An antibody Fv against a helical face of a bacterial nucleoid-associated protein

The surface covered by this binder lies mostly along one helix of the bacterial nucleoid-associated protein US42_C0011G0040. Alanine, valine and methionine form a nonpolar strip there, bordered by a glutamine and several lysines. The structures and effects described here all come from computational models, and none has been checked by experiment.

The target sequence is: MFTKLKQFKDLRTQAKQWQNTMGEESATGEAAFGKVKVTLNGNLEVSNVEIADELLATDKKDKLQTAVKEAHNEALKKIQKIMAVKMKEMGGLPQIPGLS

The starting antibody Fv is: VH: QVQLVQSGAEVKKPGASVKVSCKASGYTFTDHPMHWVRQAPGQGLEWMGYIKPDSGDTKYAQNFQDRVTMTRDTSISTAYMELSRLRSDDTAVYYCAREANPRSDGFFDYWGQGTTVTVSS VL: DIVMSQSPSSLSASVGDRVTITCKSSQSLSIMGFTGHFLAWYQQKPGKSPKLLIYWADDLQSGVPDRFSGSGSGTDFTLTISSLQPEDFATYYCQQALINWTFGQGTKLEIK

Modelled complex:
């Protein structure tokens, strides 16, 4: 009984530590020759968007939409690799008693 | 420009030790783990271990755990690998190899020129 | 340790040919819940140090010609040379970086 309660508390603590560690990591994706940049943090939150003024015209809508999608997906690919390395350095998934 | 320059060829007798150096230039030495990989004549590549130059932390492959020591001198940007109790099957080319940035992703983007170690009676 | 098995051990091909080399790991080279595979490909010419070609299974290293590409997932990976050049004569190694570092036994590519 006490062992299972301690395991739940340990998992919760590990998850918070993971979120804090990942929140400090970031990656930026670019599109439209650097005119659109999207930055994600390790919790997959968008922390910054940069758009060049020349893409803010009505006739540039489709180009801008495509560029935002591409920049976001590039940032996502990059941040996921950073997260995979961090997980590897921590020995895999958050420690669950009985998993080794 | 990144460059890893290793010490010269060594000829040793069984039972001796060898210490190979690897001098790094063109980058911040303490930012990249340094690995050691060997290649016996006509054979493939064998990972020996790494050192993190900033902390001095090491990890050794199981086959070398009791015979290998990896060190570094950050003041001269140099990593060292010492292999003791040499046997004839330790005859190989020994390479240093740098892990690519930014987060020790486990891939080796620059290699030293190799150091031939010959162990013969 | 993760065993890396390459196929074929050697092959001969002509300039302009499309060449594939395969690498199989004894276990998955990804961490569940994350994209990316801890897999690299190296080229080694006789008397030279290895040179990184591909990392993260399919990312091309800077300065490497785009005729080289990597693919695969899980345990099965492929290096492809789309149009073989005379300078591509070499031995090719796959390498996993998930649990320690182990290399495949190598594939020797000879140019006819």
């Amino acid at each position: 009984m006490f062992t299972k309660l301690k395991q739940f508390k340990d998992l919760r603590t590990q998850a918070k530590q993971w979120q804090n560690t990942m929140g400090e990591e970031s990656a930026t994706g670019e599109a439209a020759f650097g005119k659109v940049k999207v930055t994600l943090n390790g919790n997959l939150e968008v922390s910054n968007v940069e758009i060049a003024d020349e893409l803010l015209a009505t006739d540039k809508k489709d180009k801008l939409q495509t560029a935002v999608k591409e920049a976001h997906n590039e940032a996502l690919k990059k941040i996921q690799k950073i997260m995979a390395v961090k997980m590897k350095e921590m020995g895999g998934l958050p420690q669950i008693p009985g998993l080794s | 420009q990144v460059q890893l320059v290793q010490s010269g060829a060594e000829v040793k007798k069984p039972g001796a030790s060898v210490k190979v150096s690897c001098k790094a230039s063109g980058y911040t030495f303490t930012d990249h783990p340094m690995h050691w990989v060997r290649q016996a004549p006509g054979q493939g590549l064998e990972w020996m271990g790494y050192i993190k130059p900033d902390s001095g932390d090491t990890k050794y492959a199981q086959n070398f755990q009791d015979r290998v020591t990896m060190t570094r001198d950050t003041s001269i940007s140099t990593a060292y690998m010492e292999l003791s109790r040499l046997r004839s099957d330790d005859t190989a080319v020994y390479y240093c190899a740098r892990e690519a940035n930014p987060r020790s992703d486990g891939f080796f983007d620059y290699w030293g020129q190799g150091t031939t170690v010959t162990v013969s009676s | 340790d993760i065993v890396m098995s390459q196929s074929p051990s050697s092959l001969s091909a002509s300039v302009g040919d499309r060449v594939t080399i395969t690498c199989k790991s004894s276990q998955s080279l990804s961490i569940m819940g994350f994209t990316g595979h801890f897999l690299a490909w190296y080229q080694q010419k006789p008397g030279k140090s290895p040179k990184l070609l591909i990392y993260w299974a399919d990312d091309l290293q800077s300065g490497v010609p785009d005729r080289f590409s990597g693919s695969g997932s899980g345990t099965d990976f492929t290096l492809t040379i789309s149009s073989l050049q005379p300078e591509d004569f070499a031995t090719y190694y796959c390498q996993q970086a998930l649990i320690n570092w182990t290399f495949g036994q190598g594939t020797k590519l000879e140019i006819k």

Binder residues are marked HC or LC for the heavy or light chain, and unmarked residues belong to the target. Numbering is sequential along each chain and follows no antibody scheme. At the start, the light chain makes most of the contacts.

The first mutant has lysine in place of HC Ser104 and proline in place of LC Phe38, and the predicted verdict is a severely impaired binder. The phenylalanine rests against Ala84, Val85 and Lys88, while the serine only grazes the target. The mutant cannot be placed reliably. Losing the ring is a plausible cause, but the two swaps are not separated.

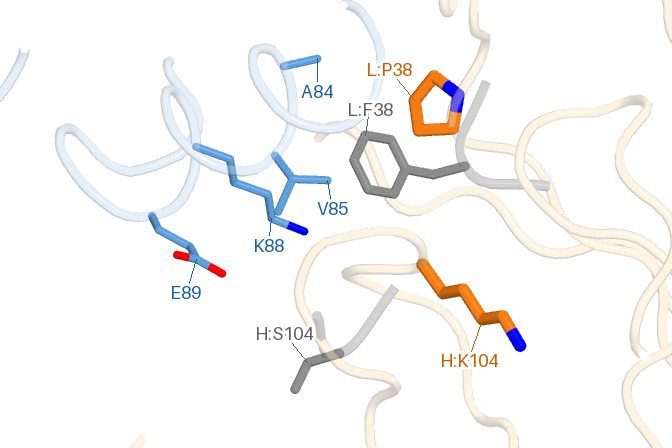
Proline for LC Phe38 and lysine for HC Ser104 near Ala84, Val85, Lys88 and Glu89, with old side chains gray, new ones orange and target residues blue. In every panel, a dashed line is a polar contact in that particular model; a bond that most other predictions lack is treated as absent in the text.

Swapped into the starting design, glycine in place of HC Arg103 hardly alters predicted binding. A salt bridge to Glu25 disappears with nothing to replace it, which suggests that this pairing contributes little.

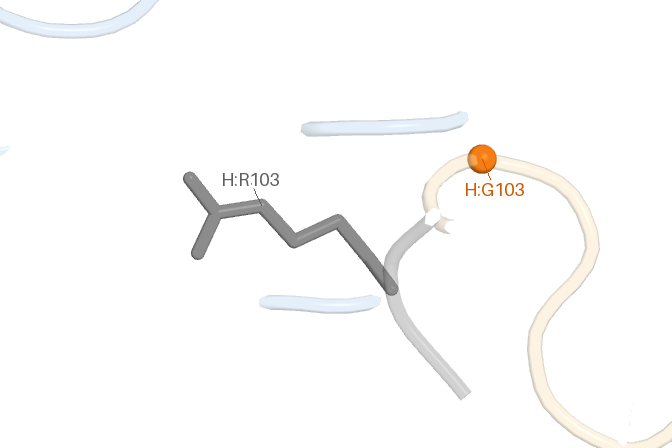
Glycine for HC Arg103, with the old binder laid onto the new pose and no target residue near enough to draw.

If the binder takes on tyrosine in place of LC Asp59, its engagement is expected to suffer greatly. The aspartate forms a salt bridge with Lys81, and the mutant has no dependable binding mode. A bulky, neutral ring probably suits this positively charged edge poorly.

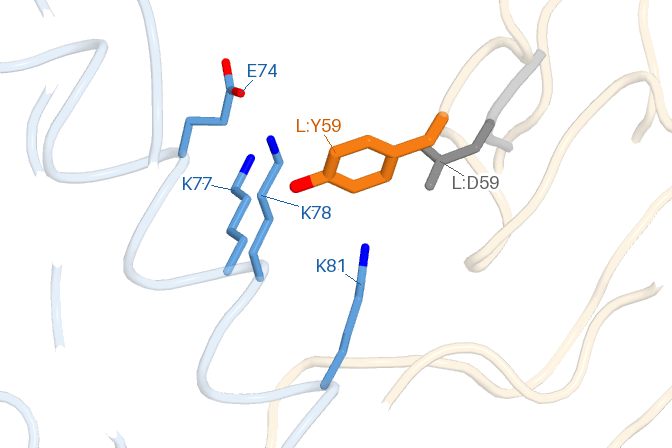
Tyrosine for LC Asp59, with Glu74, Lys77, Lys78 and Lys81.

With valine in place of LC Gly36, modelled binding improves. Glycine makes no lasting contact, whereas valine lies against Gln80 and Lys81, probably filling space beside their aliphatic stems. LC Thr35 also gains a backbone hydrogen bond to Gln80, and LC Asp58 a salt bridge to Lys77. The swap is carried forward.

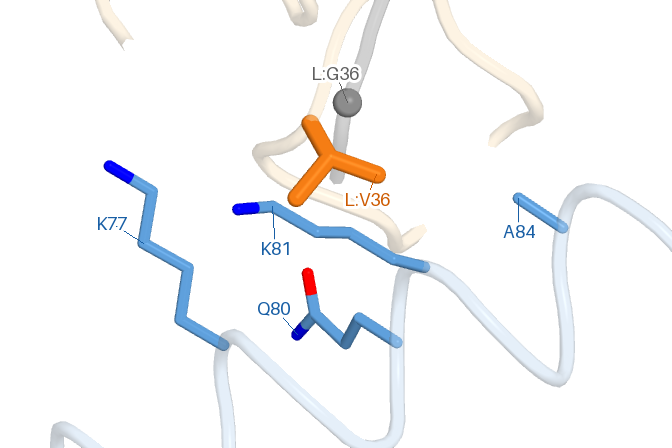
Valine for LC Gly36, with Lys77, Gln80, Lys81 and Ala84.

For tyrosine in place of LC Phe34, the prediction is an improved binder. The ring keeps its contacts with Met83, Ala84 and Met87 and now reaches Gln80, so a polar tip may suit the border of the strip. LC Met32 gains contact with Met87 as LC Ile31 leaves Ala84. With both swaps, this becomes the best design so far.

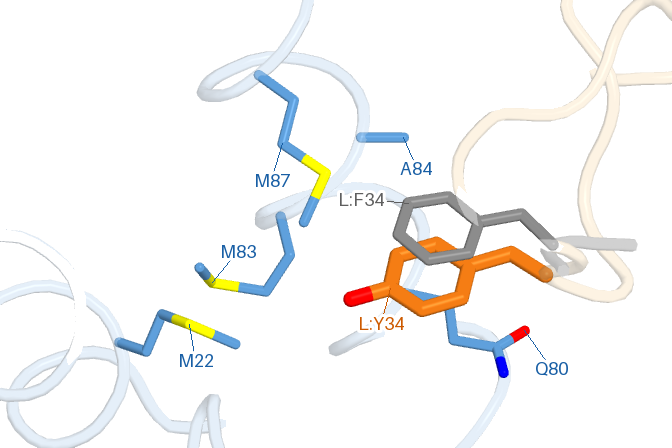
Tyrosine for LC Phe34, with Met22, Gln80, Met83, Ala84 and Met87.

Introduced into that design, histidine in place of HC Ser104 leaves computed binding about the same. Both residues merely brush Val85, Lys88 and Glu89. A new salt bridge from LC Asp59 to Lys77 brings no evident benefit, and serine stays.

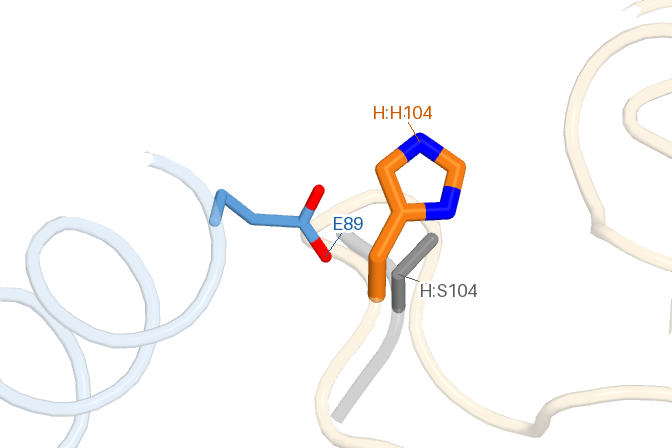
Histidine for HC Ser104, beside Glu89.

If glycine stands in place of LC Tyr34, engagement is predicted to weaken. The ring's contacts from Gln80 to Met87 all vanish, as does the backbone hydrogen bond of LC Thr35. An added contact between LC Trp56 and Ala84 apparently cannot compensate.

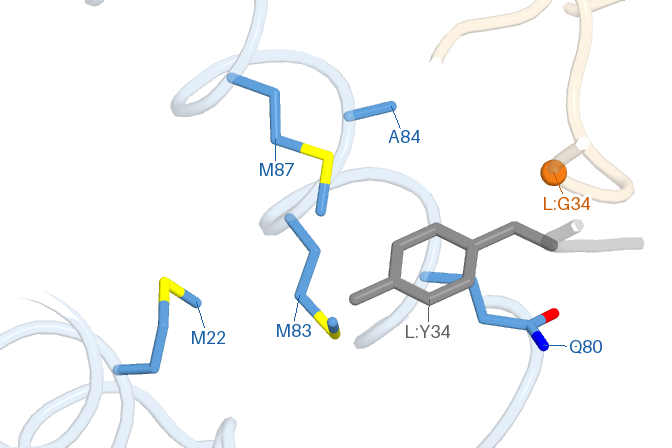
Glycine for LC Tyr34, with Gln80, Met83, Ala84 and Met87.

The next mutant has isoleucine in place of LC Tyr34, and modelled binding worsens. Isoleucine touches Gln80, Met83 and Met87 but misses Ala84, which LC Ile31 and LC Trp56 pick up. The LC Thr35 backbone bond and the LC Met32 contact with Met87 are lost. Hydrophobicity alone seems insufficient here.

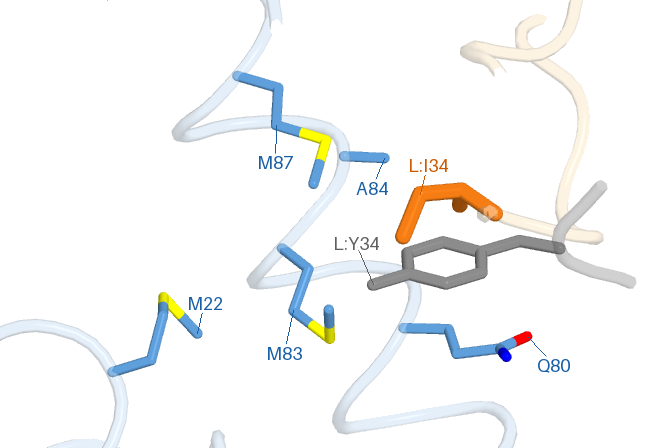
Isoleucine for LC Tyr34, with Gln80, Met83, Ala84 and Met87.

Asparagine in place of LC Tyr34, together with glutamate in place of LC Val36, is predicted to give an equivalent binder. Asparagine gives up the methionines but keeps Ala84 and hydrogen-bonds to Gln80, including its backbone, while glutamate lies against Gln80 and Lys81 as valine does. The new bonds may offset those that LC Thr35 loses to Gln80, although neither swap is tested alone. Neither is kept.

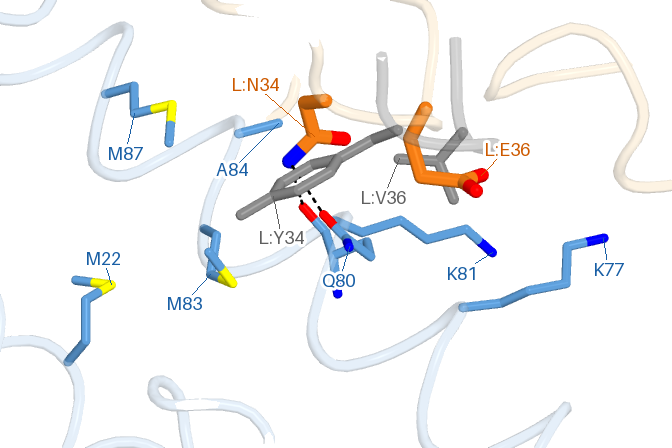
Asparagine for LC Tyr34 and glutamate for LC Val36, with Lys77, Gln80, Lys81, Met83, Ala84 and Met87.

Swapped into the best design so far, alanine in place of LC Trp56 sharply impairs predicted binding. The indole, in the second light-chain loop, covers Lys81 and Val85. A methyl group presumably cannot span that surface, and no convincing complex emerges.

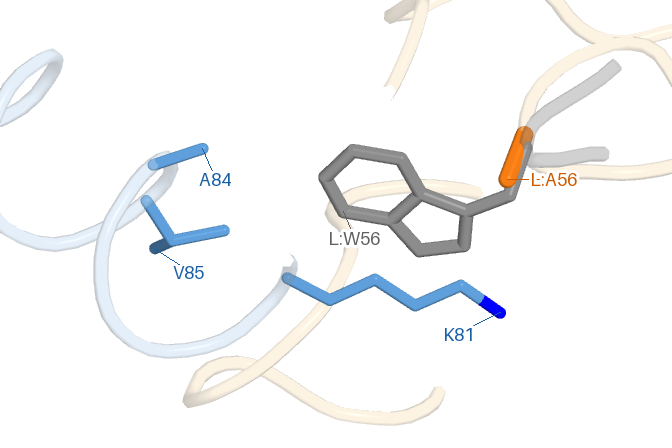
Alanine for LC Trp56, with Lys81, Ala84 and Val85.

Should the binder take leucine in place of LC Phe38, its engagement is expected to decline. Where the ring meets Ala84, Val85 and Lys88, leucine holds no steady contact, probably for lack of reach. LC Ile31 also loses Lys88, and LC Tyr34 loses Ala84.

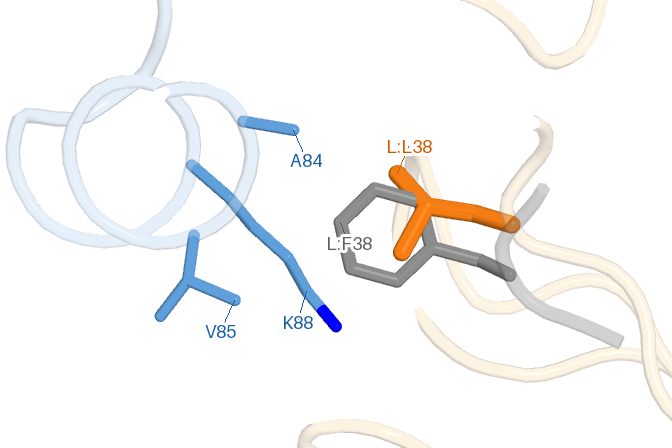
Leucine for LC Phe38, with Ala84, Val85 and Lys88.

With threonine in place of HC Ser104 and histidine in place of LC Tyr34, computed binding worsens. Threonine only skims Val85, while histidine retains none of the tyrosine's contacts, and the LC Thr35 backbone bond goes. The resemblance to glycine at LC position 34 points to the histidine, though the pair leaves this unproven.

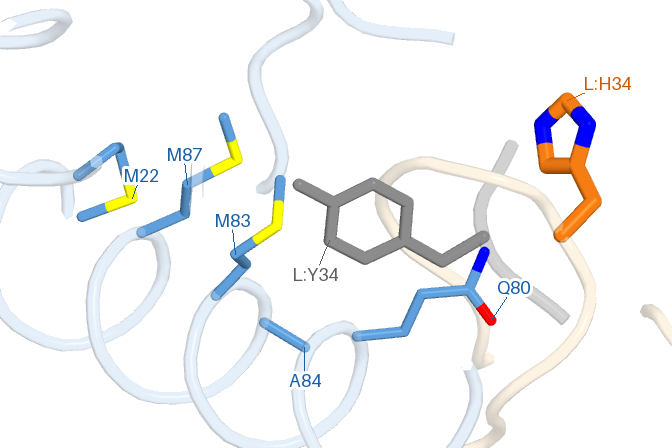
Histidine for LC Tyr34, with Gln80, Met83, Ala84 and Met87.

For glutamine in place of LC Asp59, the predicted verdict is an impaired binder. The salt bridge to Lys81 becomes a hydrogen bond. Taken with the larger loss for tyrosine, this suggests that the negative charge itself matters.

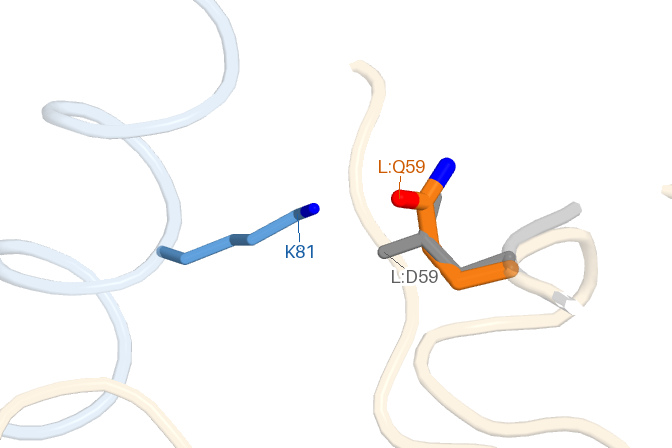
Glutamine for LC Asp59, beside Lys81.

Introduced together, glycine in place of HC Ser104 and methionine in place of LC Ile31 do not appreciably alter modelled binding. Glycine trades glancing contacts for a backbone hydrogen bond to Lys88, and methionine adds Gly92 to the existing contacts with Met87 and Lys88. The contacts do not explain the lack of gain, and the pair is not retained.

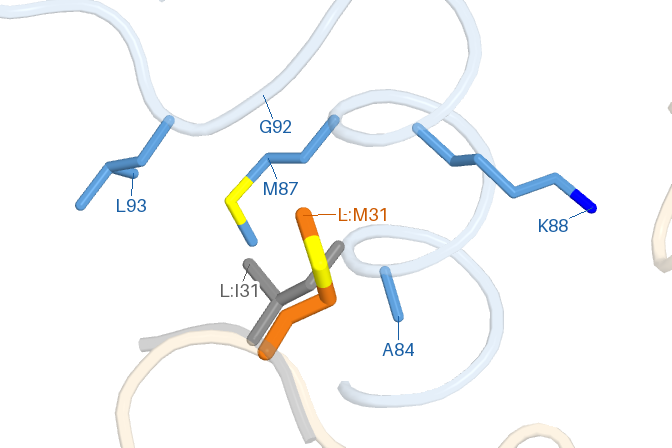
Methionine for LC Ile31, with Ala84, Met87, Lys88, Gly92 and Leu93.

If the binder takes on leucine in place of HC Arg103, its engagement is expected to be preserved. In the best design so far, the arginine sits near the like charge of Lys86, whereas leucine settles against Lys81 and Ile82. As with glycine, the position appears tolerant, and arginine remains.

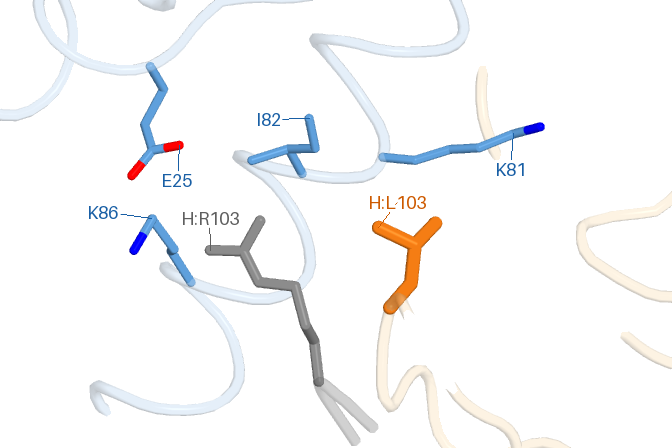
Leucine for HC Arg103, with Glu25, Lys81, Ile82 and Lys86.

With aspartate in place of LC Trp56, predicted binding falls steeply. The ring over Lys81 and Val85 is gone, and the binder's position becomes uncertain. Despite the nearby lysine, an acid fares like alanine, implying a need for broad nonpolar surface.

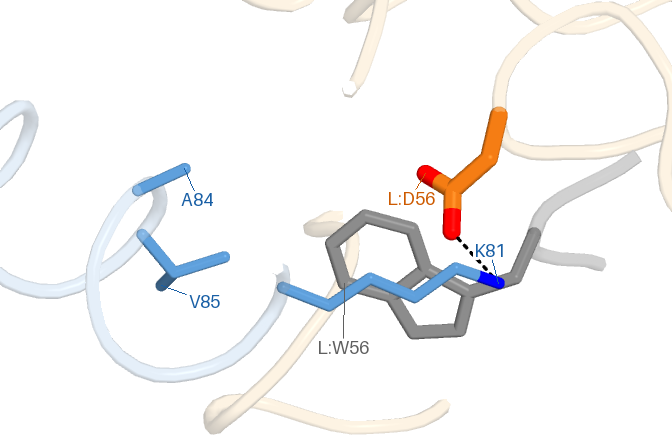
Aspartate for LC Trp56, with Lys81, Ala84 and Val85.

Proline in place of HC Gly106, with glycine in place of LC Met32, is predicted to give an improved binder. The old glycine scarcely reaches Lys88, whereas proline sits against Val85 and may stiffen the third heavy-chain loop. Removing the methionine gives up Leu93 and most contact with Met87. Elsewhere, LC Ile31 trades Lys88 for Ala84, LC Asp59 gains Lys77, LC Tyr34 loses Met87, and LC Ala97 loses its backbone hydrogen bond to Lys88. Neither swap can be credited alone, and both are kept.

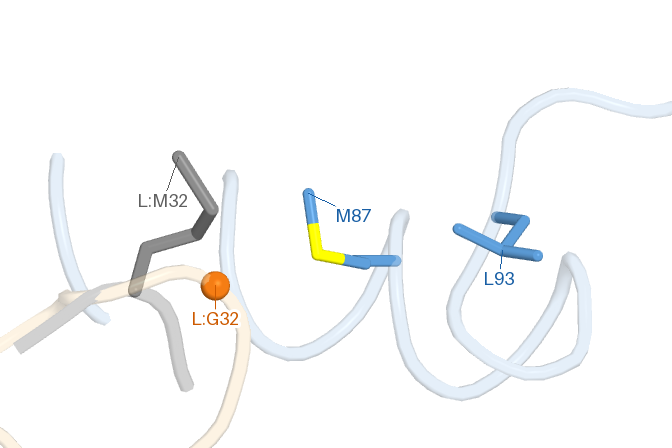
Glycine for LC Met32, with Met87 and Leu93.

The best design overall thus carries HC Pro106, LC Gly32, LC Tyr34 and LC Val36. Its interface is modelled with confidence, and it is predicted to bind far better than the start.

Its sequence is: VH: QVQLVQSGAEVKKPGASVKVSCKASGYTFTDHPMHWVRQAPGQGLEWMGYIKPDSGDTKYAQNFQDRVTMTRDTSISTAYMELSRLRSDDTAVYYCAREANPRSDPFFDYWGQGTTVTVSS VL: DIVMSQSPSSLSASVGDRVTITCKSSQSLSIGGYTVHFLAWYQQKPGKSPKLLIYWADDLQSGVPDRFSGSGSGTDFTLTISSLQPEDFATYYCQQALINWTFGQGTKLEIK

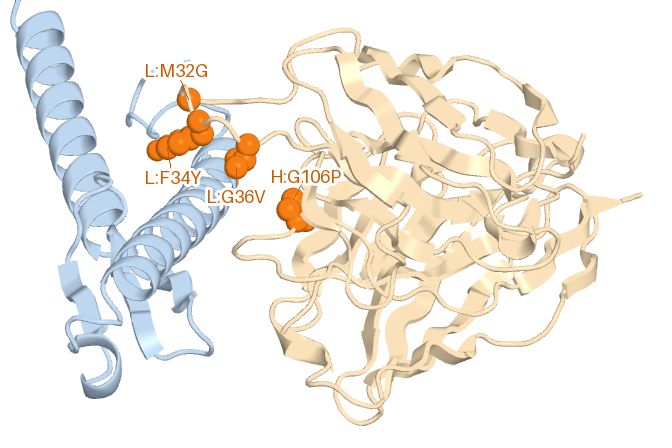
The final complex, with the target pale blue, the binder pale orange and side chains that differ from the start as orange spheres.

Against this target, the predictions favor large aromatic side chains over Ala84, Val85 and the neighboring lysines, as supplied by LC Phe38 and LC Trp56, and an acid at LC position 59 facing Lys81 and Lys77. They prefer valine to glycine at LC position 36. At LC position 34 they favor a residue that reaches both Gln80 and Ala84, as tyrosine does, and as asparagine does alongside LC Glu36. HC Pro106 and LC Gly32 are favored as a pair, while HC positions 103 and 104 tolerate several side chains. The swaps to avoid, by these predictions, are those that remove the rings of LC Phe38 or LC Trp56, neutralize LC Asp59, or pull LC position 34 away from Ala84.